The target is the periplasmic divalent cation tolerance protein CutA from Sphingomonadaceae.

Target sequence: MSEKIALVYTLFGSTEEARRVAMILIEEKLIVCANHLAPVVSQYLWEGELVEDQEHPSLFKTSDSNVAATMARLKELHGYDTPAILSWLADRAEPAFDNWVKAQLQRT

Starting antibody Fv, with heavy and light chains each numbered sequentially: VH: EVQLVESGGGLVQPGGSLRLSCAASGFTLSKYEMNWVRQAPGKGLEWVSWINKVIDLTYYADSVKGRFTISRDNAKNSLSLQMNSLRDEDTAVYYCARFRVPPSGKFMDVWGQGTTVTVSS VL: DIQMTQSPSSVSASVGDRVTITCRASQGLYNRLAWYQQKPGKAPKFLIYAAAILASGVPSRFSGSGSGTDFTLTISSLQPEDFATYYCLQPGDNSFTFGGGTKVEIK

All structures and binding effects here come from computation rather than measurement.

What happens with K to S at heavy position 53? The lysine, in CDR-H2, hydrogen-bonds to the backbone of target H78. Predicted affinity stays about the same. Serine loses that bond and only grazes target G79, while other contacts shift, with heavy L57 settling against target R20. The lysine's bond appears dispensable, and the starting design remains the template, the best design so far on which each candidate is built.

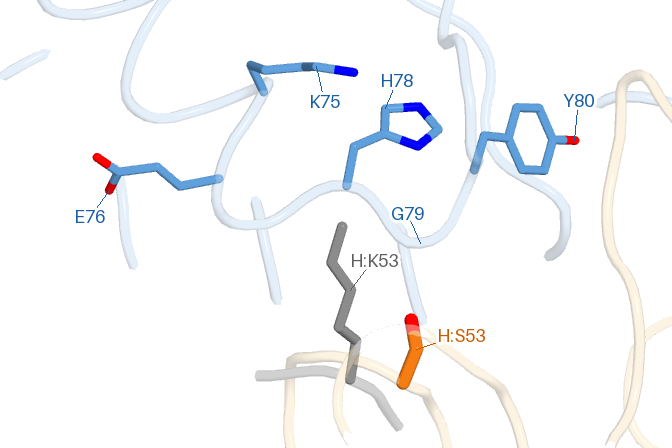
K to S at heavy position 53, with the old side chain gray, the new one orange, and target residues including H78 and G79 blue. These views use one predicted model apiece and draw its polar contacts as dashes; the text counts only contacts that most of the models share.

Does D to T at light position 93 make a difference? This CDR-L3 aspartate only skims target G13, S14 and H56. The candidate is predicted to bind about as well as the template. Threonine rests against target S14, and heavy P102 meets target W46, but these additions seem to count for little. The aspartate stays.

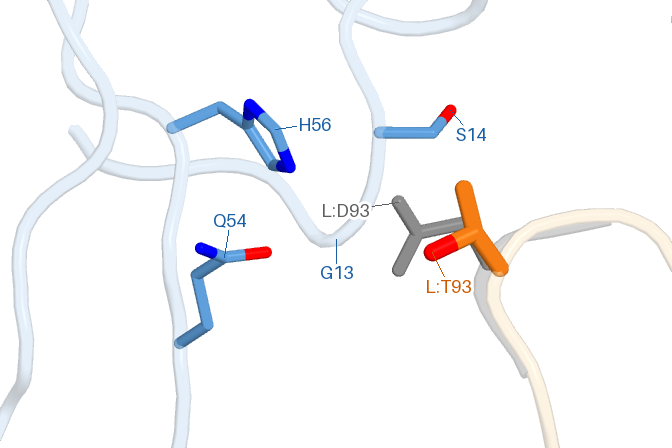
D to T at light position 93, beside target G13, S14 and H56.

How about N to T at light position 31? The CDR-L1 asparagine lies against target V51 and hydrogen-bonds to the backbone of E52. This candidate is predicted to bind better and becomes the template. Threonine also bonds to the E52 backbone, and its own main chain now pairs with that of E52. A shorter side chain may let the loop sit closer to the target strand, although heavy-chain contacts shift too.

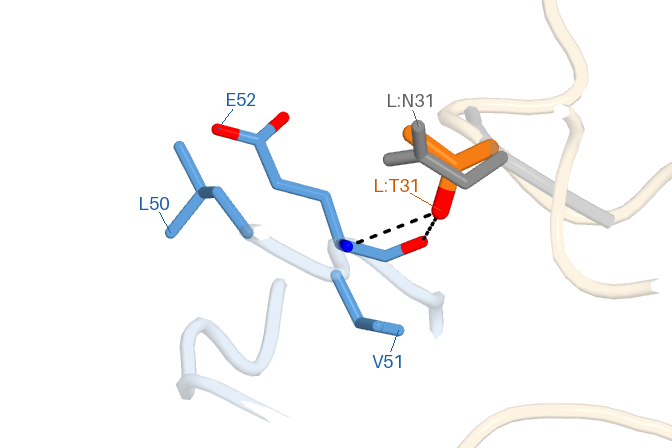
N to T at light position 31, beside target L50, V51 and E52.

What does V to I at heavy position 54 do? The valine, in CDR-H2, leans on L77 in a target helix. Expected affinity is essentially unchanged, so the template keeps valine. Isoleucine contacts target E76 instead; heavy L57 picks up target R20, and heavy K53 leaves target G79. The extra carbon seems simply to exchange one set of contacts for another.

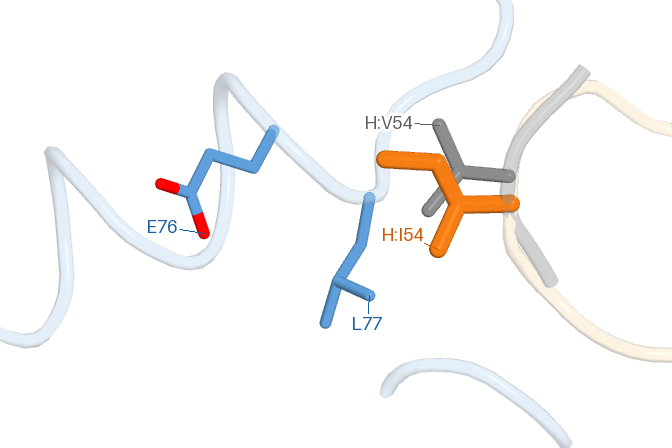
V to I at heavy position 54, near target E76 and L77.

How does P to K at heavy position 102 fare? The proline sits in CDR-H3, just brushing target D81. Predicted binding holds level, and the substitution is set aside. Lysine lies against D81, and heavy P103 reaches target Y80. No salt bridge forms with the new side chain, a reminder that neighbouring opposite charges do not necessarily pair up.

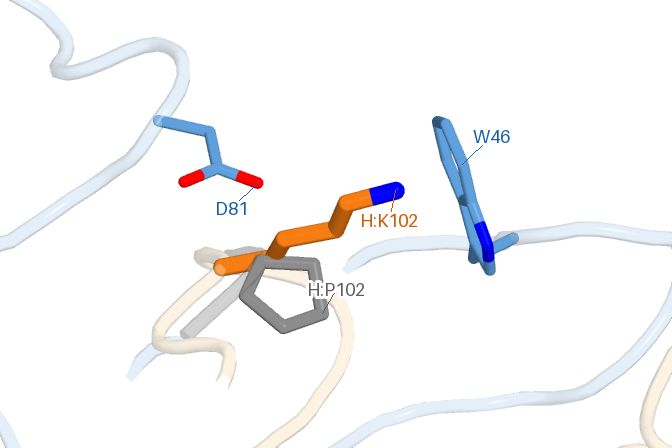
P to K at heavy position 102, with target W46 and D81.

What follows from Y to R at heavy position 59? This CDR-H2 tyrosine rests on E16 in a target helix. There is no real change in predicted affinity, and tyrosine stays. Arginine hardly reaches the glutamate despite its complementary charge, while heavy R100 and V101 add contacts with target D81. Those gains may offset the lost ring contact.

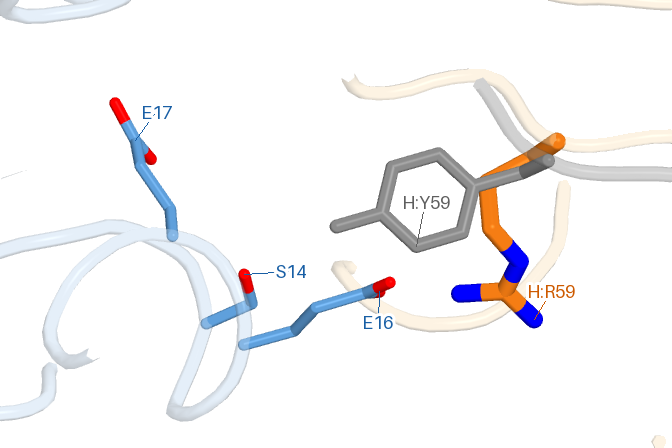
Y to R at heavy position 59, near target S14, E16 and E17.

What about P to L at heavy position 102? The template's proline makes only glancing contact with target D81. The candidate is expected to bind much as before and is not carried forward. Leucine packs against D81, with no other contacts changing. A charged carboxylate probably offers little reward to a hydrophobic side chain.

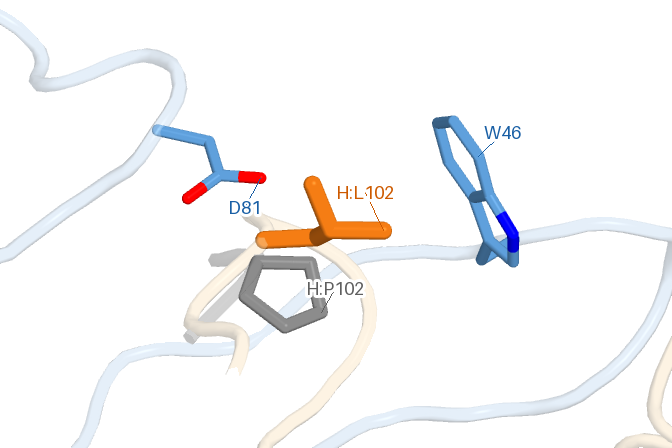
P to L at heavy position 102, with target W46 and D81.

And P to H at heavy position 102? The starting point is again proline at the fringe of target D81. Predicted affinity hardly moves, so proline remains. Histidine lies against target W46 instead. With lysine, leucine and histidine all comparable to proline, this position appears tolerant of very different side chains.

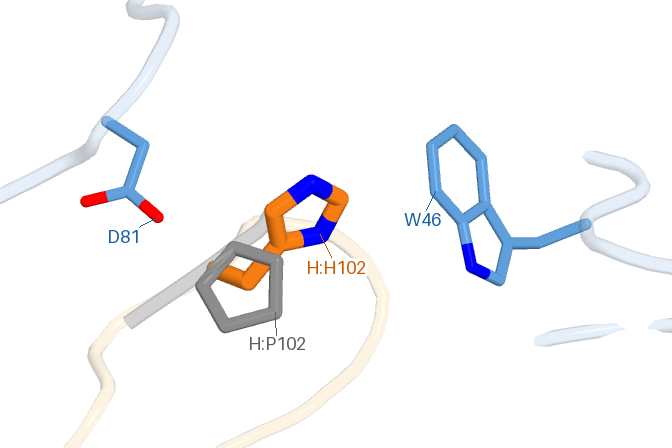
P to H at heavy position 102, with target W46 and D81.

What comes of S to F at heavy position 104? In the template, this CDR-H3 serine touches target W46. The two designs are predicted to bind similarly, and serine is retained. Phenylalanine spans target W46 and D81, but the backbone of heavy P103 loses its hydrogen bond to target Y44. The wider packing and the missing bond may cancel.

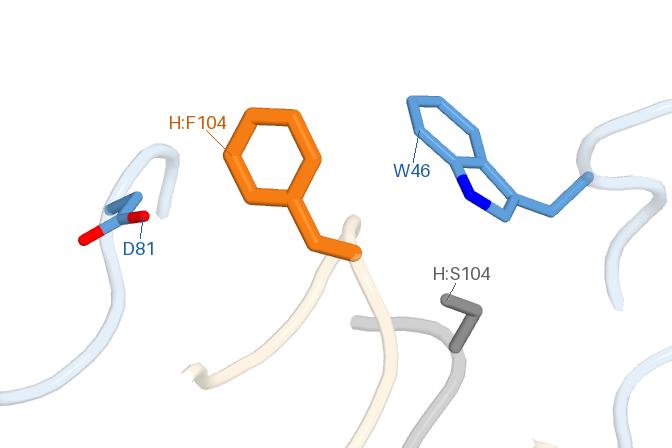
S to F at heavy position 104, near target W46 and D81, with the old binder overlaid on the new pose.

Does Y to K at heavy position 59 change things? The tyrosine ring lies against target E16. Expected affinity stays where it was, as does the template. Lysine forms a salt bridge with E16, which arginine does not, yet the two fare alike. Pairing charges means stripping away some of their water, and that cost may absorb the benefit.

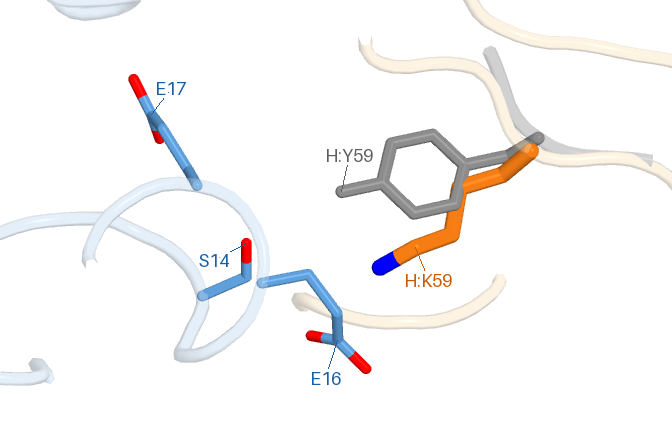
Y to K at heavy position 59, near target S14, E16 and E17.

What is the effect of Y to N at light position 30? This CDR-L1 tyrosine spreads over target strand residues V41, E52, D53 and Q54. The candidate is predicted to bind about equally well, and the template is unchanged. Asparagine keeps only the contact with E52. The contacts do not explain why giving up so much packing costs so little.

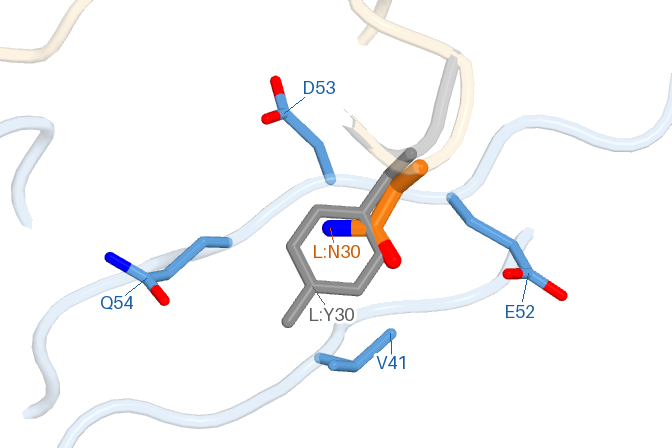
Y to N at light position 30, beside target V41, E52, D53 and Q54.

How does K to T at heavy position 53 play out? Here the lysine hydrogen-bonds to the backbone of target H78 and rests on G79. Predicted affinity is little altered, and lysine stays. Threonine makes only faint contact with either residue. Together with the serine candidate, this suggests that reaching this stretch of target loop is optional.

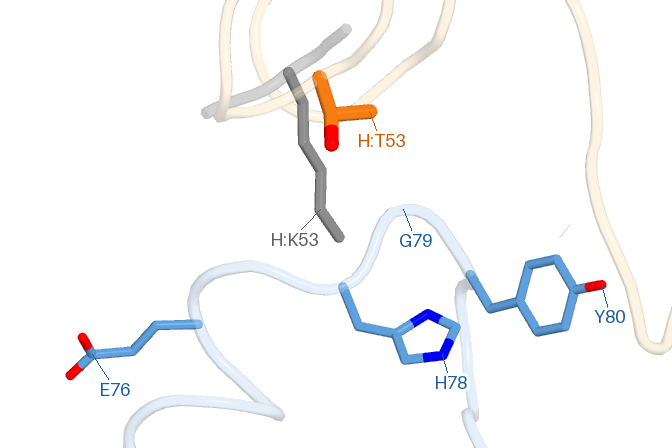
K to T at heavy position 53, near target H78, G79 and Y80.

What happens with P to Y at heavy position 103? This CDR-H3 proline sits against target W46, and its backbone hydrogen-bonds to target Y44. Predicted affinity rises, and the candidate becomes the template, carrying light T31 with it. Tyrosine gives up that bond but packs against target Y44, W46 and A84. Its neighbours adjust: heavy P102 meets W46 and pairs backbones with target T82, while heavy S104 leaves W46 and hydrogen-bonds to Y44. The large ring probably covers this aromatic patch more fully, and the resettled loop may contribute as well.

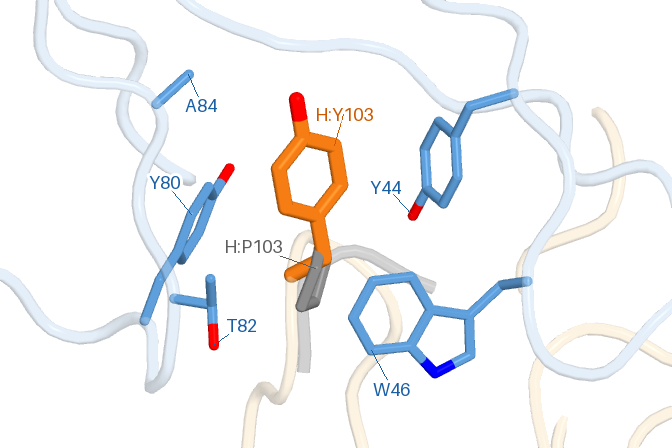
P to Y at heavy position 103, among target Y44, W46, T82 and A84.

Does Y to K at light position 30 matter? The tyrosine covers target V41, E52, D53 and Q54. Binding is predicted to be much the same, so tyrosine is kept. Lysine maintains the packing on all but Q54, without forming a salt bridge to either acidic residue. As with asparagine, the result suggests that a ring is not required here.

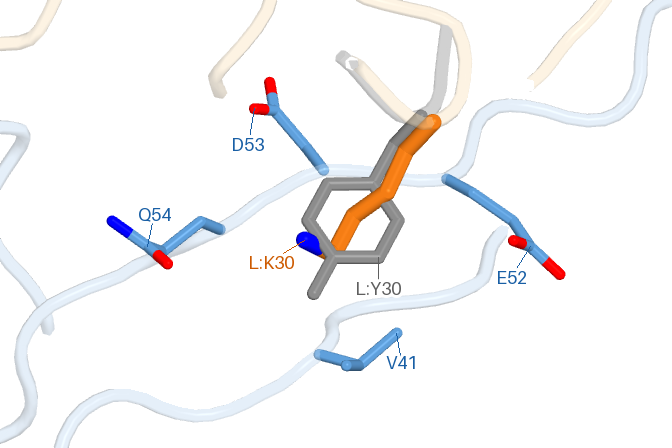
Y to K at light position 30, beside target V41, E52, D53 and Q54.

What does N to H at heavy position 52 do? The CDR-H2 asparagine scarcely reaches E17 on a target helix. The substitution is expected to enhance affinity and joins the template. Histidine both packs against E17 and hydrogen-bonds to it. Nearby, target R20 gains a hydrogen bond to the backbone of heavy D56 and loses contact with heavy I55. The larger polar ring likely bridges a gap that asparagine leaves open.

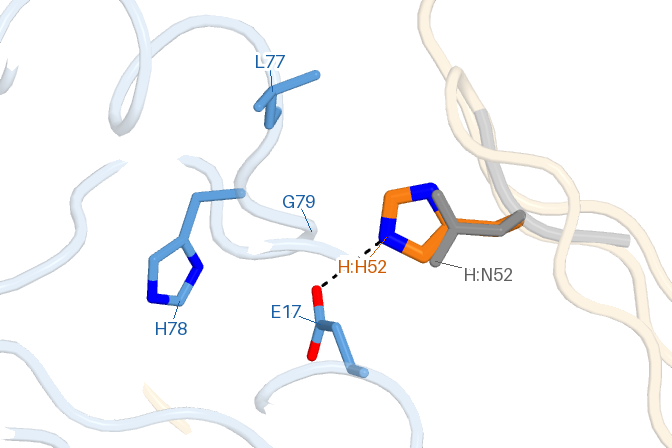
N to H at heavy position 52, with target E17, L77, H78 and G79.

How about I to M at light position 53? This CDR-L2 isoleucine nestles against target W46, E47 and E49. The candidate is predicted to bind more weakly and is dropped. Methionine touches the same residues, but light A52 loses its contact with E49, while heavy I55 regains target R20. A flexible, unbranched chain may support the local fit less well than isoleucine does.

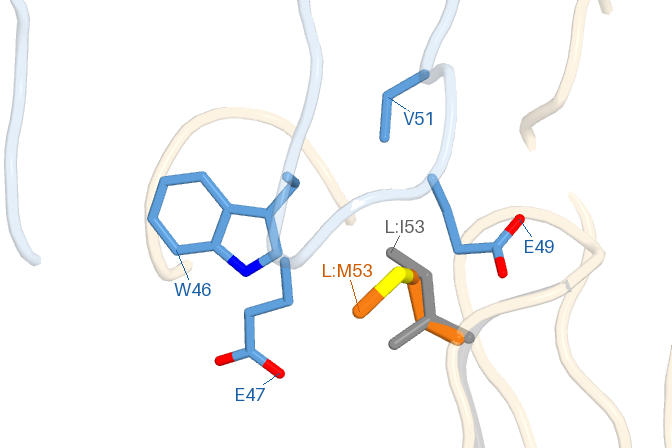
I to M at light position 53, beside target W46, E47 and E49.

And I to Y at light position 53? The isoleucine being replaced again contacts target W46, E47 and E49. Predicted affinity falls, so isoleucine stays. Tyrosine holds W46 and E47 but misses E49, and light Y49 no longer packs against W46. Both replacements cost a neighbour its contact, which suggests that this spot suits a compact, branched side chain.

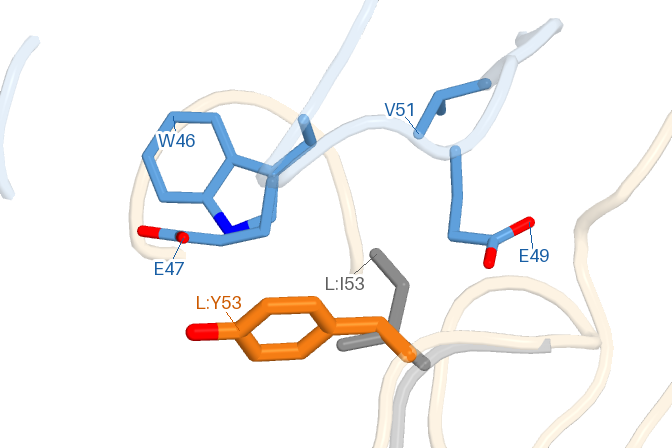
I to Y at light position 53, beside target W46, E47 and E49.

What comes of T to S at light position 31? Threonine hydrogen-bonds to the backbone of target E52 through both its main chain and its side chain. Expected affinity is about equal, and the template keeps threonine. Serine preserves those bonds, and heavy S104 adds packing against target Y44. The small size and hydroxyl that the two residues share probably matter more than threonine's methyl group.

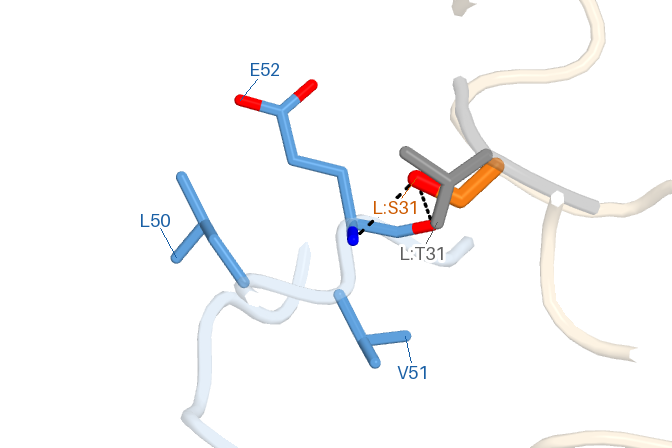
T to S at light position 31, beside target L50, V51 and E52.

The best design overall combines N to T at light position 31, P to Y at heavy position 103 and N to H at heavy position 52. It is predicted to bind far more tightly than the starting design, though confidence in its modelled interface is moderate.

Final sequence: VH: EVQLVESGGGLVQPGGSLRLSCAASGFTLSKYEMNWVRQAPGKGLEWVSWIHKVIDLTYYADSVKGRFTISRDNAKNSLSLQMNSLRDEDTAVYYCARFRVPYSGKFMDVWGQGTTVTVSS VL: DIQMTQSPSSVSASVGDRVTITCRASQGLYTRLAWYQQKPGKAPKFLIYAAAILASGVPSRFSGSGSGTDFTLTISSLQPEDFATYYCLQPGDNSFTFGGGTKVEIK

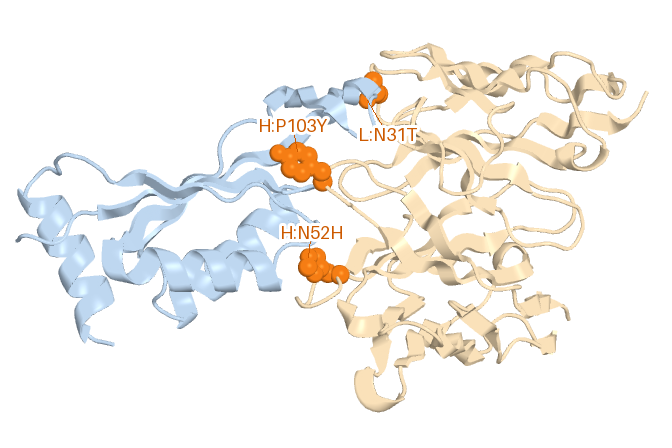
The whole final complex, with the target pale blue, the binder pale orange and the side chains that differ from the start as orange spheres.

So what does CutA want from a binder? The predictions favor an aromatic ring at heavy 103 against target Y44, W46 and A84; histidine at heavy 52 to hydrogen-bond with target E17; and a small hydroxyl residue, threonine or serine, at light 31 along the backbone of target E52. They also favor keeping compact isoleucine at light 53, beside target W46, over methionine or tyrosine.

Around these positions, the model has salt bridges from heavy R100 to target D81, heavy D56 to target R20 and light R32 to target D53, though no candidate tests their importance. Heavy 53, 54, 59, 102 and 104 and light 30 and 93 accept the substitutions tried with little predicted effect. Avoid relying on added positive charge simply because the surface is acidic: none of the lysines or arginines introduced raises predicted affinity, even when a salt bridge forms.